Substitutions in a nanobody directed at a bacterial cupin domain

The target is a bacterial cupin type-2 domain-containing protein, with the sequence: MDVTNYFPGDEMNLIDLGDGIKRKVTAYSDNLMCVEVHFEEGAVGALHSHPHEQITYILSGRFEFNIGGTKKILSAGDSTYKQPNIEHGAVCLEPGVLLDIFTPSRADFL

The starting nanobody, numbered sequentially along the chain rather than by an antibody scheme, is: QVQLVESGGGSVQAGGSLRLSCAASGYISSSDVMAWFRQAPGKGDERVAVIVTGFDYINYADSVKGRFTISQDNAKNTVYLQMNSLKPEDTALYYCASSKGSSSKKRFENWGQGTQVTVSS

Here is the predicted structure of the unmutated complex.
């Protein structure tokens, strides 16, 4: 019925996932989702895969990504692309925030 | 469930070297972080070295930087700690631990029983 266009950041919940990682869904529709993921130093986004396409933009900090077995260190202003079902993960080298964009939406985050 | 067994401890004179091994049984595909800790008599635990499986991340305590080297042999599910230029203050019970997704001390879920290292002056 209704489409939500505005997602004030102070109304969206920062959820503690444990292991030095917190997550906040910042905005979404059925087909698109934007998520902040906050990492402490040394926290690991474990290697995993999913059917969603994903872009990650690094808002702050420094991270080593492993995408399909290829490793690269990235920092604020850098981005990654993950095609459907590619194995990927990251380790936080300096505390920071990733902005994850998914299509379609991660219904499991809601 | 991961079980961790340490070996390679012993007695050595200051300036000597030892190599510790931590063998993991059970599959550790979901355990991304391996670490060595030590506990000296009357002191709390110190995280000595950390290695993250699938990444190049390694971290050392300042007290051991340049003297200790952590490494991993994934084919053998074994983590090593090469300890060089040993000092009497390195005397401790050394034990390994594993974690799913964090190198934070509070997040380690699996712990070995430890192997004693004694360094005499």
């Amino acid at each position: 019925m209704d489409v939500t266009n505005y997602f004030p950041g102070d109304e969206m919940n920062l959820i503690d996932l444990g292991d030095g990682i917190k997550r906040k869904v910042t905005a979404y529709s059925d087909n698109l989702m934007c998520v902040e993921v906050h990492f402490e130093e040394g926290a690991v986004g474990a290697l995993h895969s999913h059917p969603h396409e994903q872009i990650t933009y690094i808002l702050s900090g420094r991270f080593e990504f492993n995408i399909g077995g290829t490793k690269k260190i990235l920092s604020a202003g850098d981005s990654t692309y993950k095609q459907p079902n590619i194995e990927h993960g990251a380790v936080c080298l300096e505390p920071g925030v990733l902005l994850d964009i998914f299509t379609p939406s991660r219904a499991d985050f809601l | 469930q991961v079980q961790l067994v340490e070996s390679g401890g012993g007695s050595v004179q200051a300036g000597g070297s030892l190599r510790l091994s931590c063998a993991a049984s059970g599959y550790i595909s979901s355990s991304d972080v391996m670490a060595w800790f030590r506990q000296a008599p009357g002191k709390g635990d110190e995280r000595v070295a950390v290695i993250v499986t699938g990444f190049d991340y390694i971290n050392y305590a300042d007290s051991v930087k340049g003297r200790f080297t952590i490494s991993q042999d994934n084919a053998k599910n074994t983590v090593y700690l090469q300890m060089n230029s040993l000092k009497p203050e390195d005397t401790a019970l050394y034990y390994c631990a594993s974690s799913k997704g964090s190198s934070s001390k509070k997040r380690f879920e699996n712990w070995g029983q430890g192997t004693q290292v004694t360094v005499s002056s």

All structures and binding outcomes here are computational predictions, and none has been measured in an experiment.

1. The first mutant changes Gly54 to Asp in the binder's CDR2, and the modelled interaction gets weaker. In the parent, the starting nanobody, the backbone of Gly54 forms a hydrogen bond with target Asn66. The mutant cannot be placed reliably, so its contacts are unknown. A carboxylate may be difficult to accommodate so close to the target surface. Gly54 is kept.

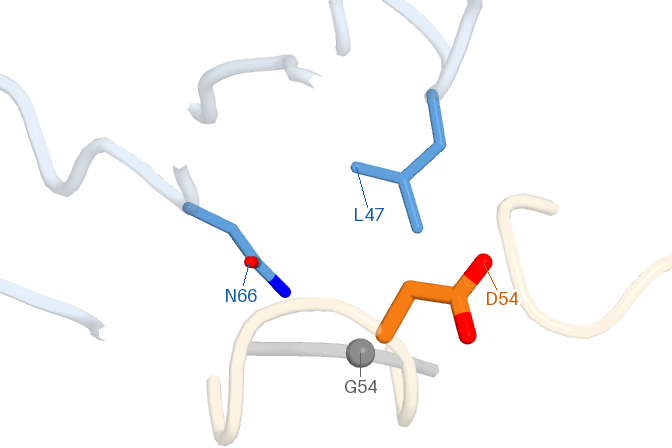
Binder Gly54 to Asp near target Leu47 and Asn66, with the old side chain in gray, the new one in orange and target residues in blue. Only one of the repeated predictions is pictured each time, with dashes for its possible hydrogen bonds; the text follows the consensus of the predictions, so the two can differ.

2. Changing Ser103 to Thr in CDR3 strengthens the modelled interaction. The serine only grazes target Glu41 and Gly42, whereas the threonine rests against Gly42 and forms a backbone-to-backbone hydrogen bond with it. Elsewhere, binder Asp56 stops leaning on target Glu64. Glycine leaves its main chain exposed, and a small, branched residue probably helps the loop settle against it. This mutant becomes the parent.

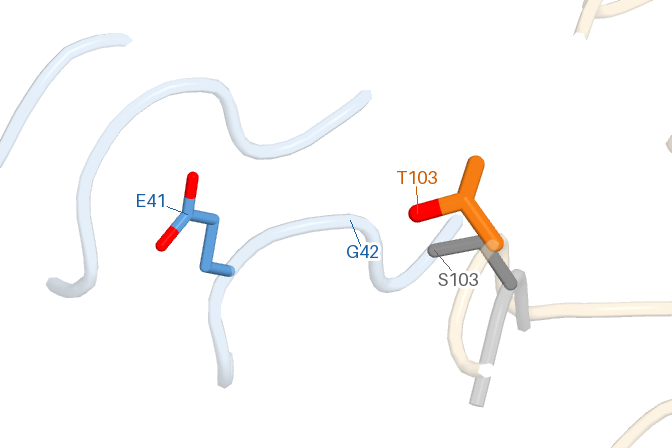
Binder Ser103 to Thr beside target Glu41 and Gly42.

3. With Gly101 to Asp, also in CDR3, the modelled interaction is weaker. The parent's glycine pairs its backbone with that of target Val44, while the mutant has no dependable bound arrangement. Such pairing requires a close approach, which a side chain could obstruct, and the nearby target Asp19 may repel the added charge. The substitution is discarded.

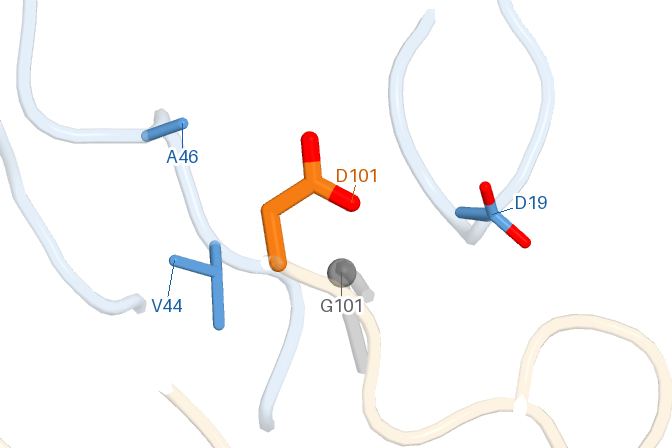
Binder Gly101 to Asp with target Asp19, Val44 and Ala46.

4. Thr103 to Leu makes the modelled interaction much weaker. Threonine lies against target Gly42 and bonds to its backbone, but with leucine the position of the nanobody becomes uncertain. The larger side chain, which has no hydroxyl, plausibly holds the two main chains apart. Thr103 stays.

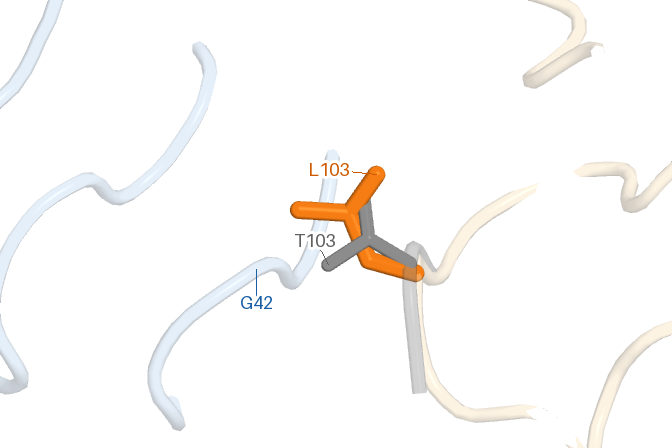
Binder Thr103 to Leu next to target Gly42.

5. This mutant combines Phe55 to Trp in CDR2 with Arg107 to Lys in CDR3, and the modelled interaction weakens. Phe55 covers target Leu47, Glu64, Asn66, Gly89, Ala90 and Val91; tryptophan covers much the same patch, exchanging Leu47 for Phe65. Arg107 lies against target Asp19 and forms a salt bridge with Glu40, whereas the shorter lysine loses the bridge and only brushes Asp19. Neighbouring contacts also shift, and binder Asp56 loses its salt bridge with target Lys71. Either substitution could be responsible, and neither is retained.

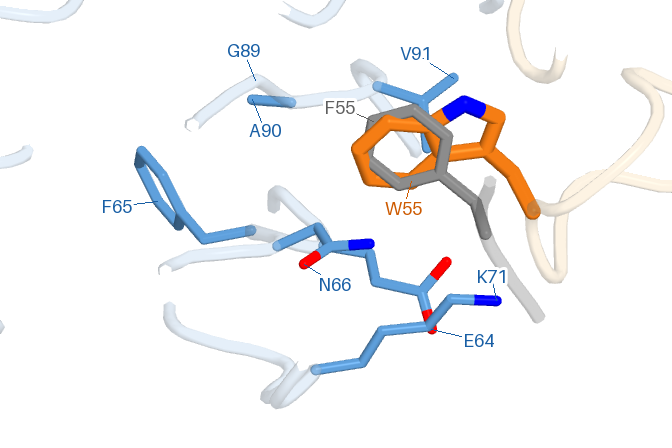
Binder Phe55 to Trp among target Glu64, Phe65, Asn66, Lys71, Gly89, Ala90 and Val91.

6. Gly54 to Ala leaves the modelled interaction essentially unchanged. Alanine preserves the backbone hydrogen bond to target Asn66 and adds contact with Leu47. Small gains around it are accompanied by losses, including the backbone bond from binder Asp56 to target Glu64. There is evidently room for a methyl group, so the earlier difficulty with aspartate more likely reflects charge or extra bulk than a strict need for glycine. The parent is unchanged.

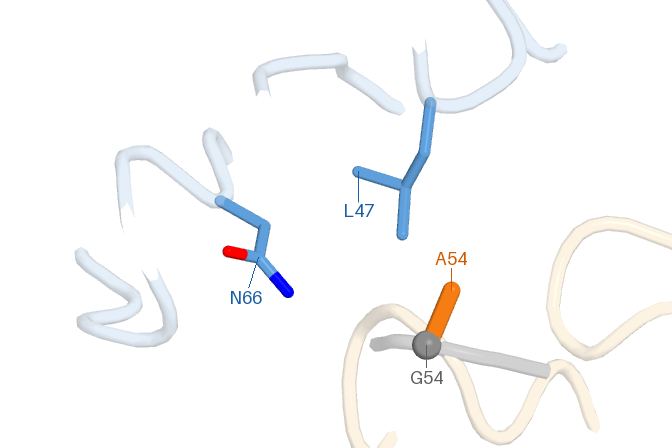
Binder Gly54 to Ala near target Leu47 and Asn66.

7. When Val33 to Leu in CDR1 is paired with Arg107 to Gly, the modelled interaction gets weaker. Val33 makes only glancing contact with target Val44, while Arg107 engages Asp19 and Glu40. The mutant yields no trustworthy complex. Glycine has no side chain to replace the arginine's contacts, which is a plausible cause, but an effect of Leu33 cannot be excluded. Both substitutions are dropped.

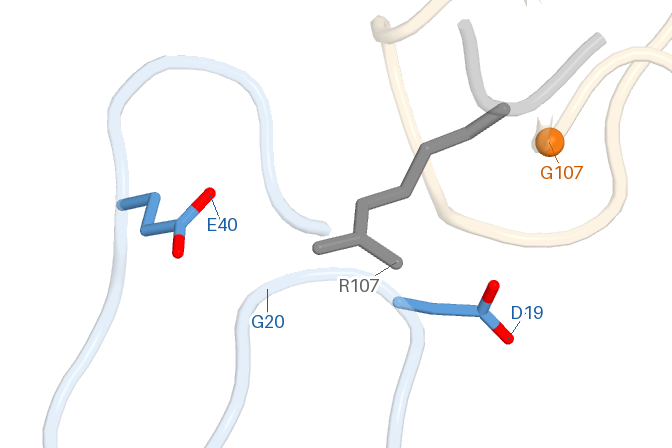
Binder Arg107 to Gly with target Asp19, Gly20 and Glu40.

8. Arg107 to Tyr gives a much stronger modelled interaction. The salt bridge with target Glu40 is replaced by a hydrogen bond to the same residue. The tyrosine also lies across target Asp19 and Gly20 and bonds to the backbone of Gly20. Although this patch is acidic, it appears to be served better by a broad, rigid ring with a polar tip than by a flexible positive side chain. The mutant is adopted as the parent.

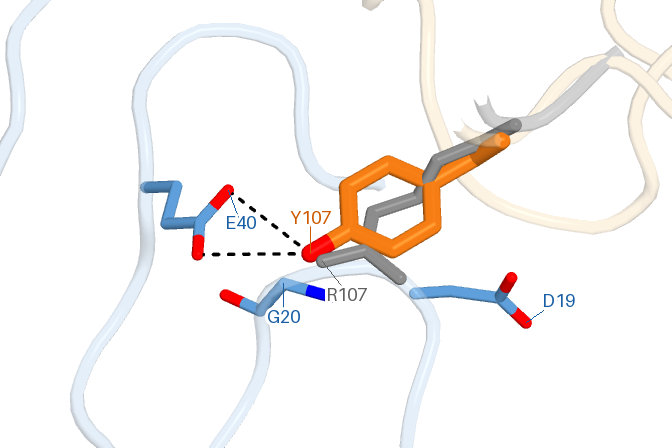
Binder Arg107 to Tyr with target Asp19, Gly20 and Glu40.

9. Replacing Ser29 with Tyr in CDR1 makes no appreciable difference to the modelled interaction. Neither residue has a persistent contact with the target, so the ring presumably has nothing to engage. Elsewhere, binder Glu109 comes near the similarly charged target Asp19, and binder Asp56 loses its salt bridge with Lys71, without evident cost. Ser29 remains.

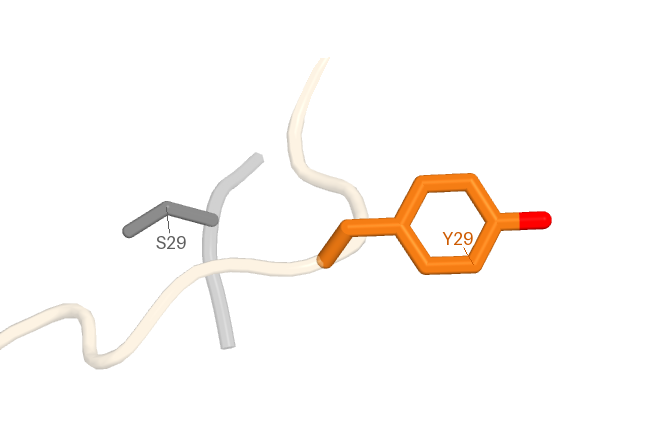
Binder Ser29 to Tyr, with the old binder laid onto the new pose and no target residue near enough to draw.

10. Phe55 to Tyr and Asp56 to Val, made together in CDR2, weaken the modelled interaction. Tyr55 gives up the phenylalanine's broad contact from target Leu47 to Val91 and has only a backbone hydrogen bond to Lys71. Val56 touches target Leu47 and also bonds to Lys71 through its backbone, but the aspartate's backbone bond to Glu64 and its salt-bridging charge are gone. Binder Gly54 releases target Asn66, although in CDR3 Lys106 gains a salt bridge with target Glu40. CDR2 seems to have shifted off its patch, through either substitution or both, and the parent stands.

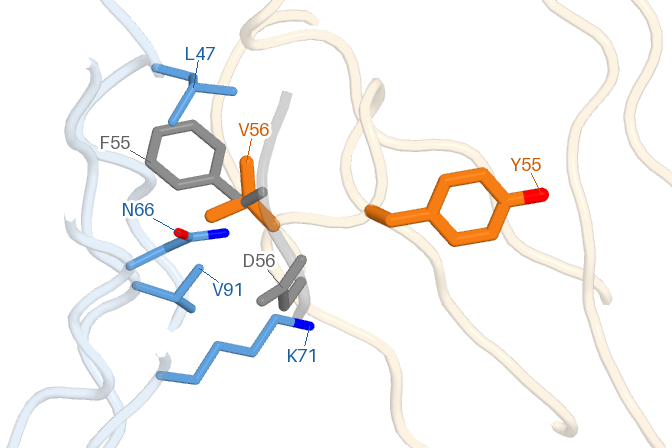
Binder Phe55 to Tyr and Asp56 to Val, with the old binder laid onto the new pose, near target Leu47, Asn66, Lys71 and Val91.

11. The modelled interaction becomes much weaker when Tyr107 changes to Asn. Asparagine still meets target Asp19, but it loses the contact with Gly20 and the hydrogen bonds to Glu40 and the Gly20 backbone. Polarity alone is apparently insufficient: the side chain seems to need tyrosine's reach and flat surface to span these loops. Tyr107 is retained.

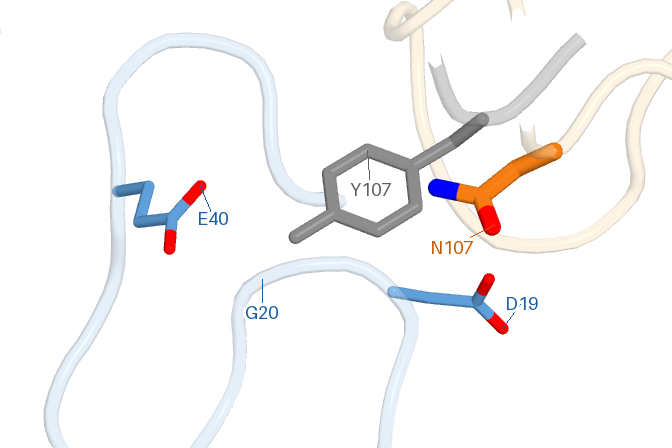
Binder Tyr107 to Asn with target Asp19, Gly20 and Glu40.

12. A mutant carrying Ser30 to Glu in CDR1 and Phe55 to Leu has a stronger modelled interaction. Ser30 has no lasting target contact, and the glutamate sits near target Glu87, a pairing of like charges that would not ordinarily help. Leu55 covers less than phenylalanine, touching target Leu47 and Gly89, and takes over from binder Gly54 the backbone hydrogen bond to Asn66. The backbone of binder Asp56 switches from target Glu64 to Lys71, Ser102 gains a hydrogen bond to the backbone of target Gly42, and Val52 leaves target Val44. The nanobody may simply seat better, though the gain cannot be assigned to one substitution. Both pass into the new parent.

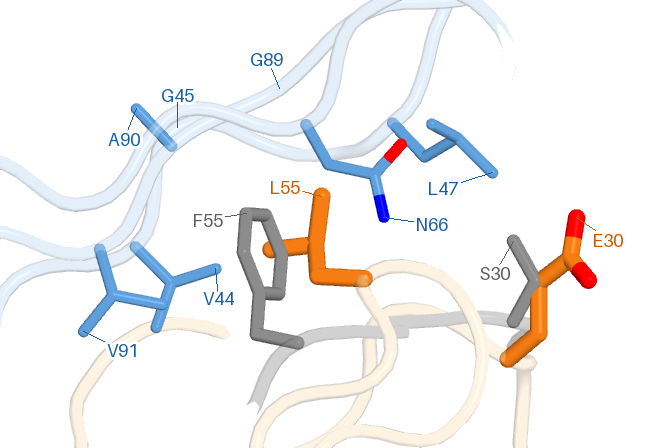
Binder Phe55 to Leu and Ser30 to Glu, with target Val44, Gly45, Leu47, Asn66, Gly89, Ala90 and Val91.

13. After Glu30 to Arg, the modelled interaction is about as strong as before. The like-charge pairing with target Glu87 becomes a salt bridge, so the contacts suggest a benefit that does not appear. Water may screen the charges at this position, making their sign unimportant. The parent keeps Glu30.

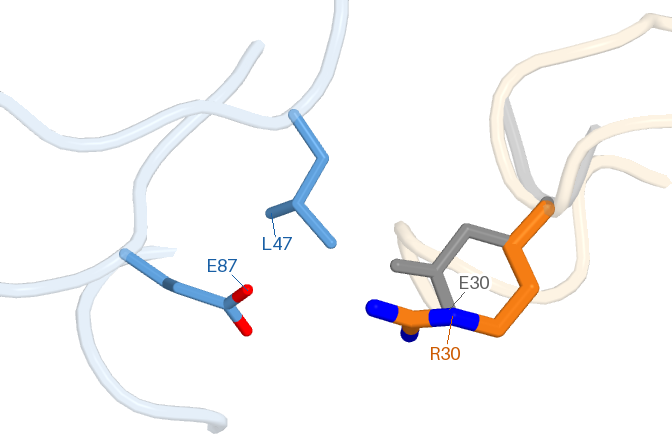
Binder Glu30 to Arg near target Leu47 and Glu87.

14. Thr103 to Asp greatly weakens the modelled interaction. Aspartate lies against target Gly42 and keeps the backbone-to-backbone bond. However, the additional hydrogen bond that the threonine makes to the Gly42 backbone in this parent disappears, as does the one from binder Ser102. Unlike a hydroxyl, a carboxylate cannot donate a hydrogen bond, and its charge is probably unwelcome near target Glu41. The substitution is not kept.

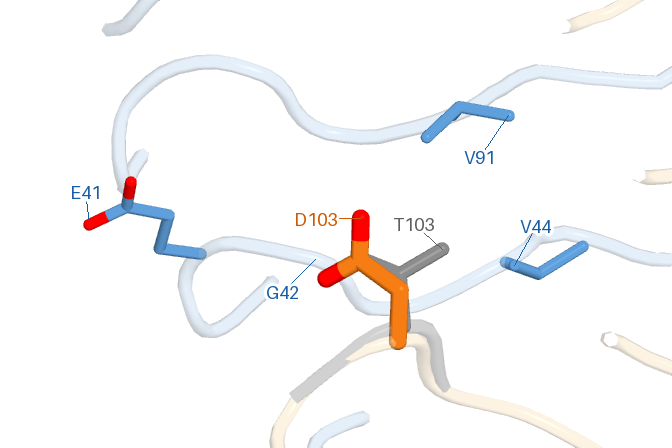
Binder Thr103 to Asp with target Glu41, Gly42, Val44 and Val91.

15. Combining Leu55 to Phe with Ser104 to Asn in CDR3 produces a weaker modelled interaction. Phenylalanine regains its wide footprint, including target Glu64, Ala90 and Val91, and binder Val52, Gly54 and Asp56 resume their earlier contacts. Asn104 loses the serine's faint contact with target Glu41 and Gly42, while the side chains of binder Ser102 and Thr103 no longer bond to the Gly42 backbone. This is consistent with leucine allowing CDR3 to sit better, but Asn104 could equally disturb that loop. Neither substitution is carried forward.

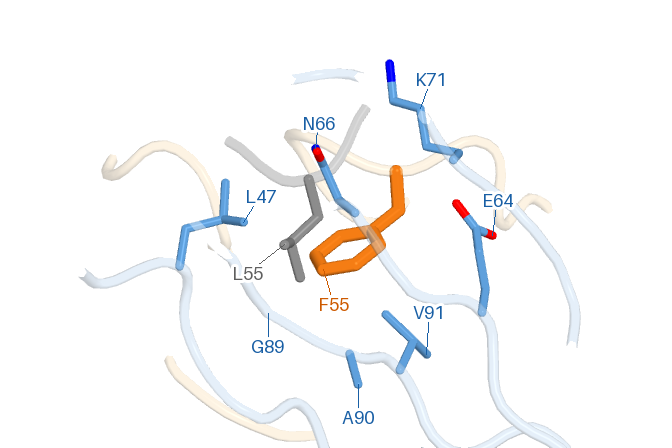
Binder Leu55 to Phe among target Leu47, Glu64, Asn66, Lys71, Gly89, Ala90 and Val91.

16. With Ser102 to Arg in CDR3, the modelled interaction is far weaker. The serine forms a hydrogen bond with the backbone of target Gly42, whereas the mutant has no reliably predicted placement. Target Asp19, Glu40 and Glu41 offer complementary charge nearby, but arginine is probably too bulky for a loop lying so close to the surface. Ser102 is kept.

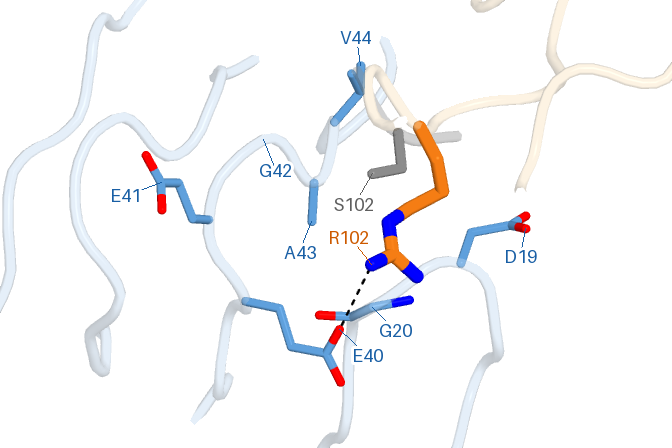
Binder Ser102 to Arg with target Asp19, Gly20, Glu40, Glu41, Gly42, Ala43 and Val44.

The best design overall is mutant 12, which carries Ser30 to Glu, Phe55 to Leu, Ser103 to Thr and Arg107 to Tyr. Its interface is predicted with confidence, and its modelled interaction is much stronger than that of the starting nanobody.

Its sequence is: QVQLVESGGGSVQAGGSLRLSCAASGYISESDVMAWFRQAPGKGDERVAVIVTGLDYINYADSVKGRFTISQDNAKNTVYLQMNSLKPEDTALYYCASSKGSTSKKYFENWGQGTQVTVSS

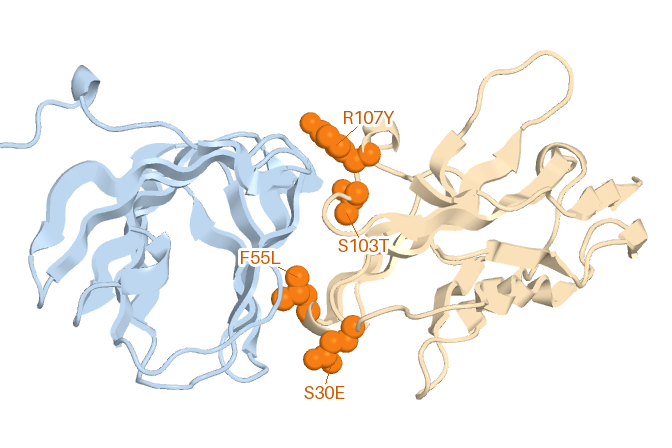
The whole final complex, with the target in pale blue, the binder in pale orange and side chains that differ from the start as orange spheres.

Against this target, the predictions favor a CDR3 that lies close along the strand from Gly42 to Val44, using small, uncharged residues: binder Gly101 for backbone pairing, and Ser102 and Thr103 for hydrogen bonds to Gly42. They also favor tyrosine at binder position 107, where it spans target Asp19, Gly20 and Glu40, with binder Lys106 adding a salt bridge to Glu40.

In CDR2, the favored arrangement has glycine or alanine at position 54, a nonpolar leucine at 55 against target Leu47 and Gly89, Asp56 paired with target Lys71, and Tyr57 over target Val91 and Leu93. The individual contributions of binder positions 55 to 57 are not isolated. In CDR1, Ser31 meets target Ala46 and Leu47, while the substitutions made singly at positions 29 and 30 matter little. The predictions argue against aspartate at binder positions 54, 101 and 103, bulky side chains at 102 and 103, and a short side chain at 107.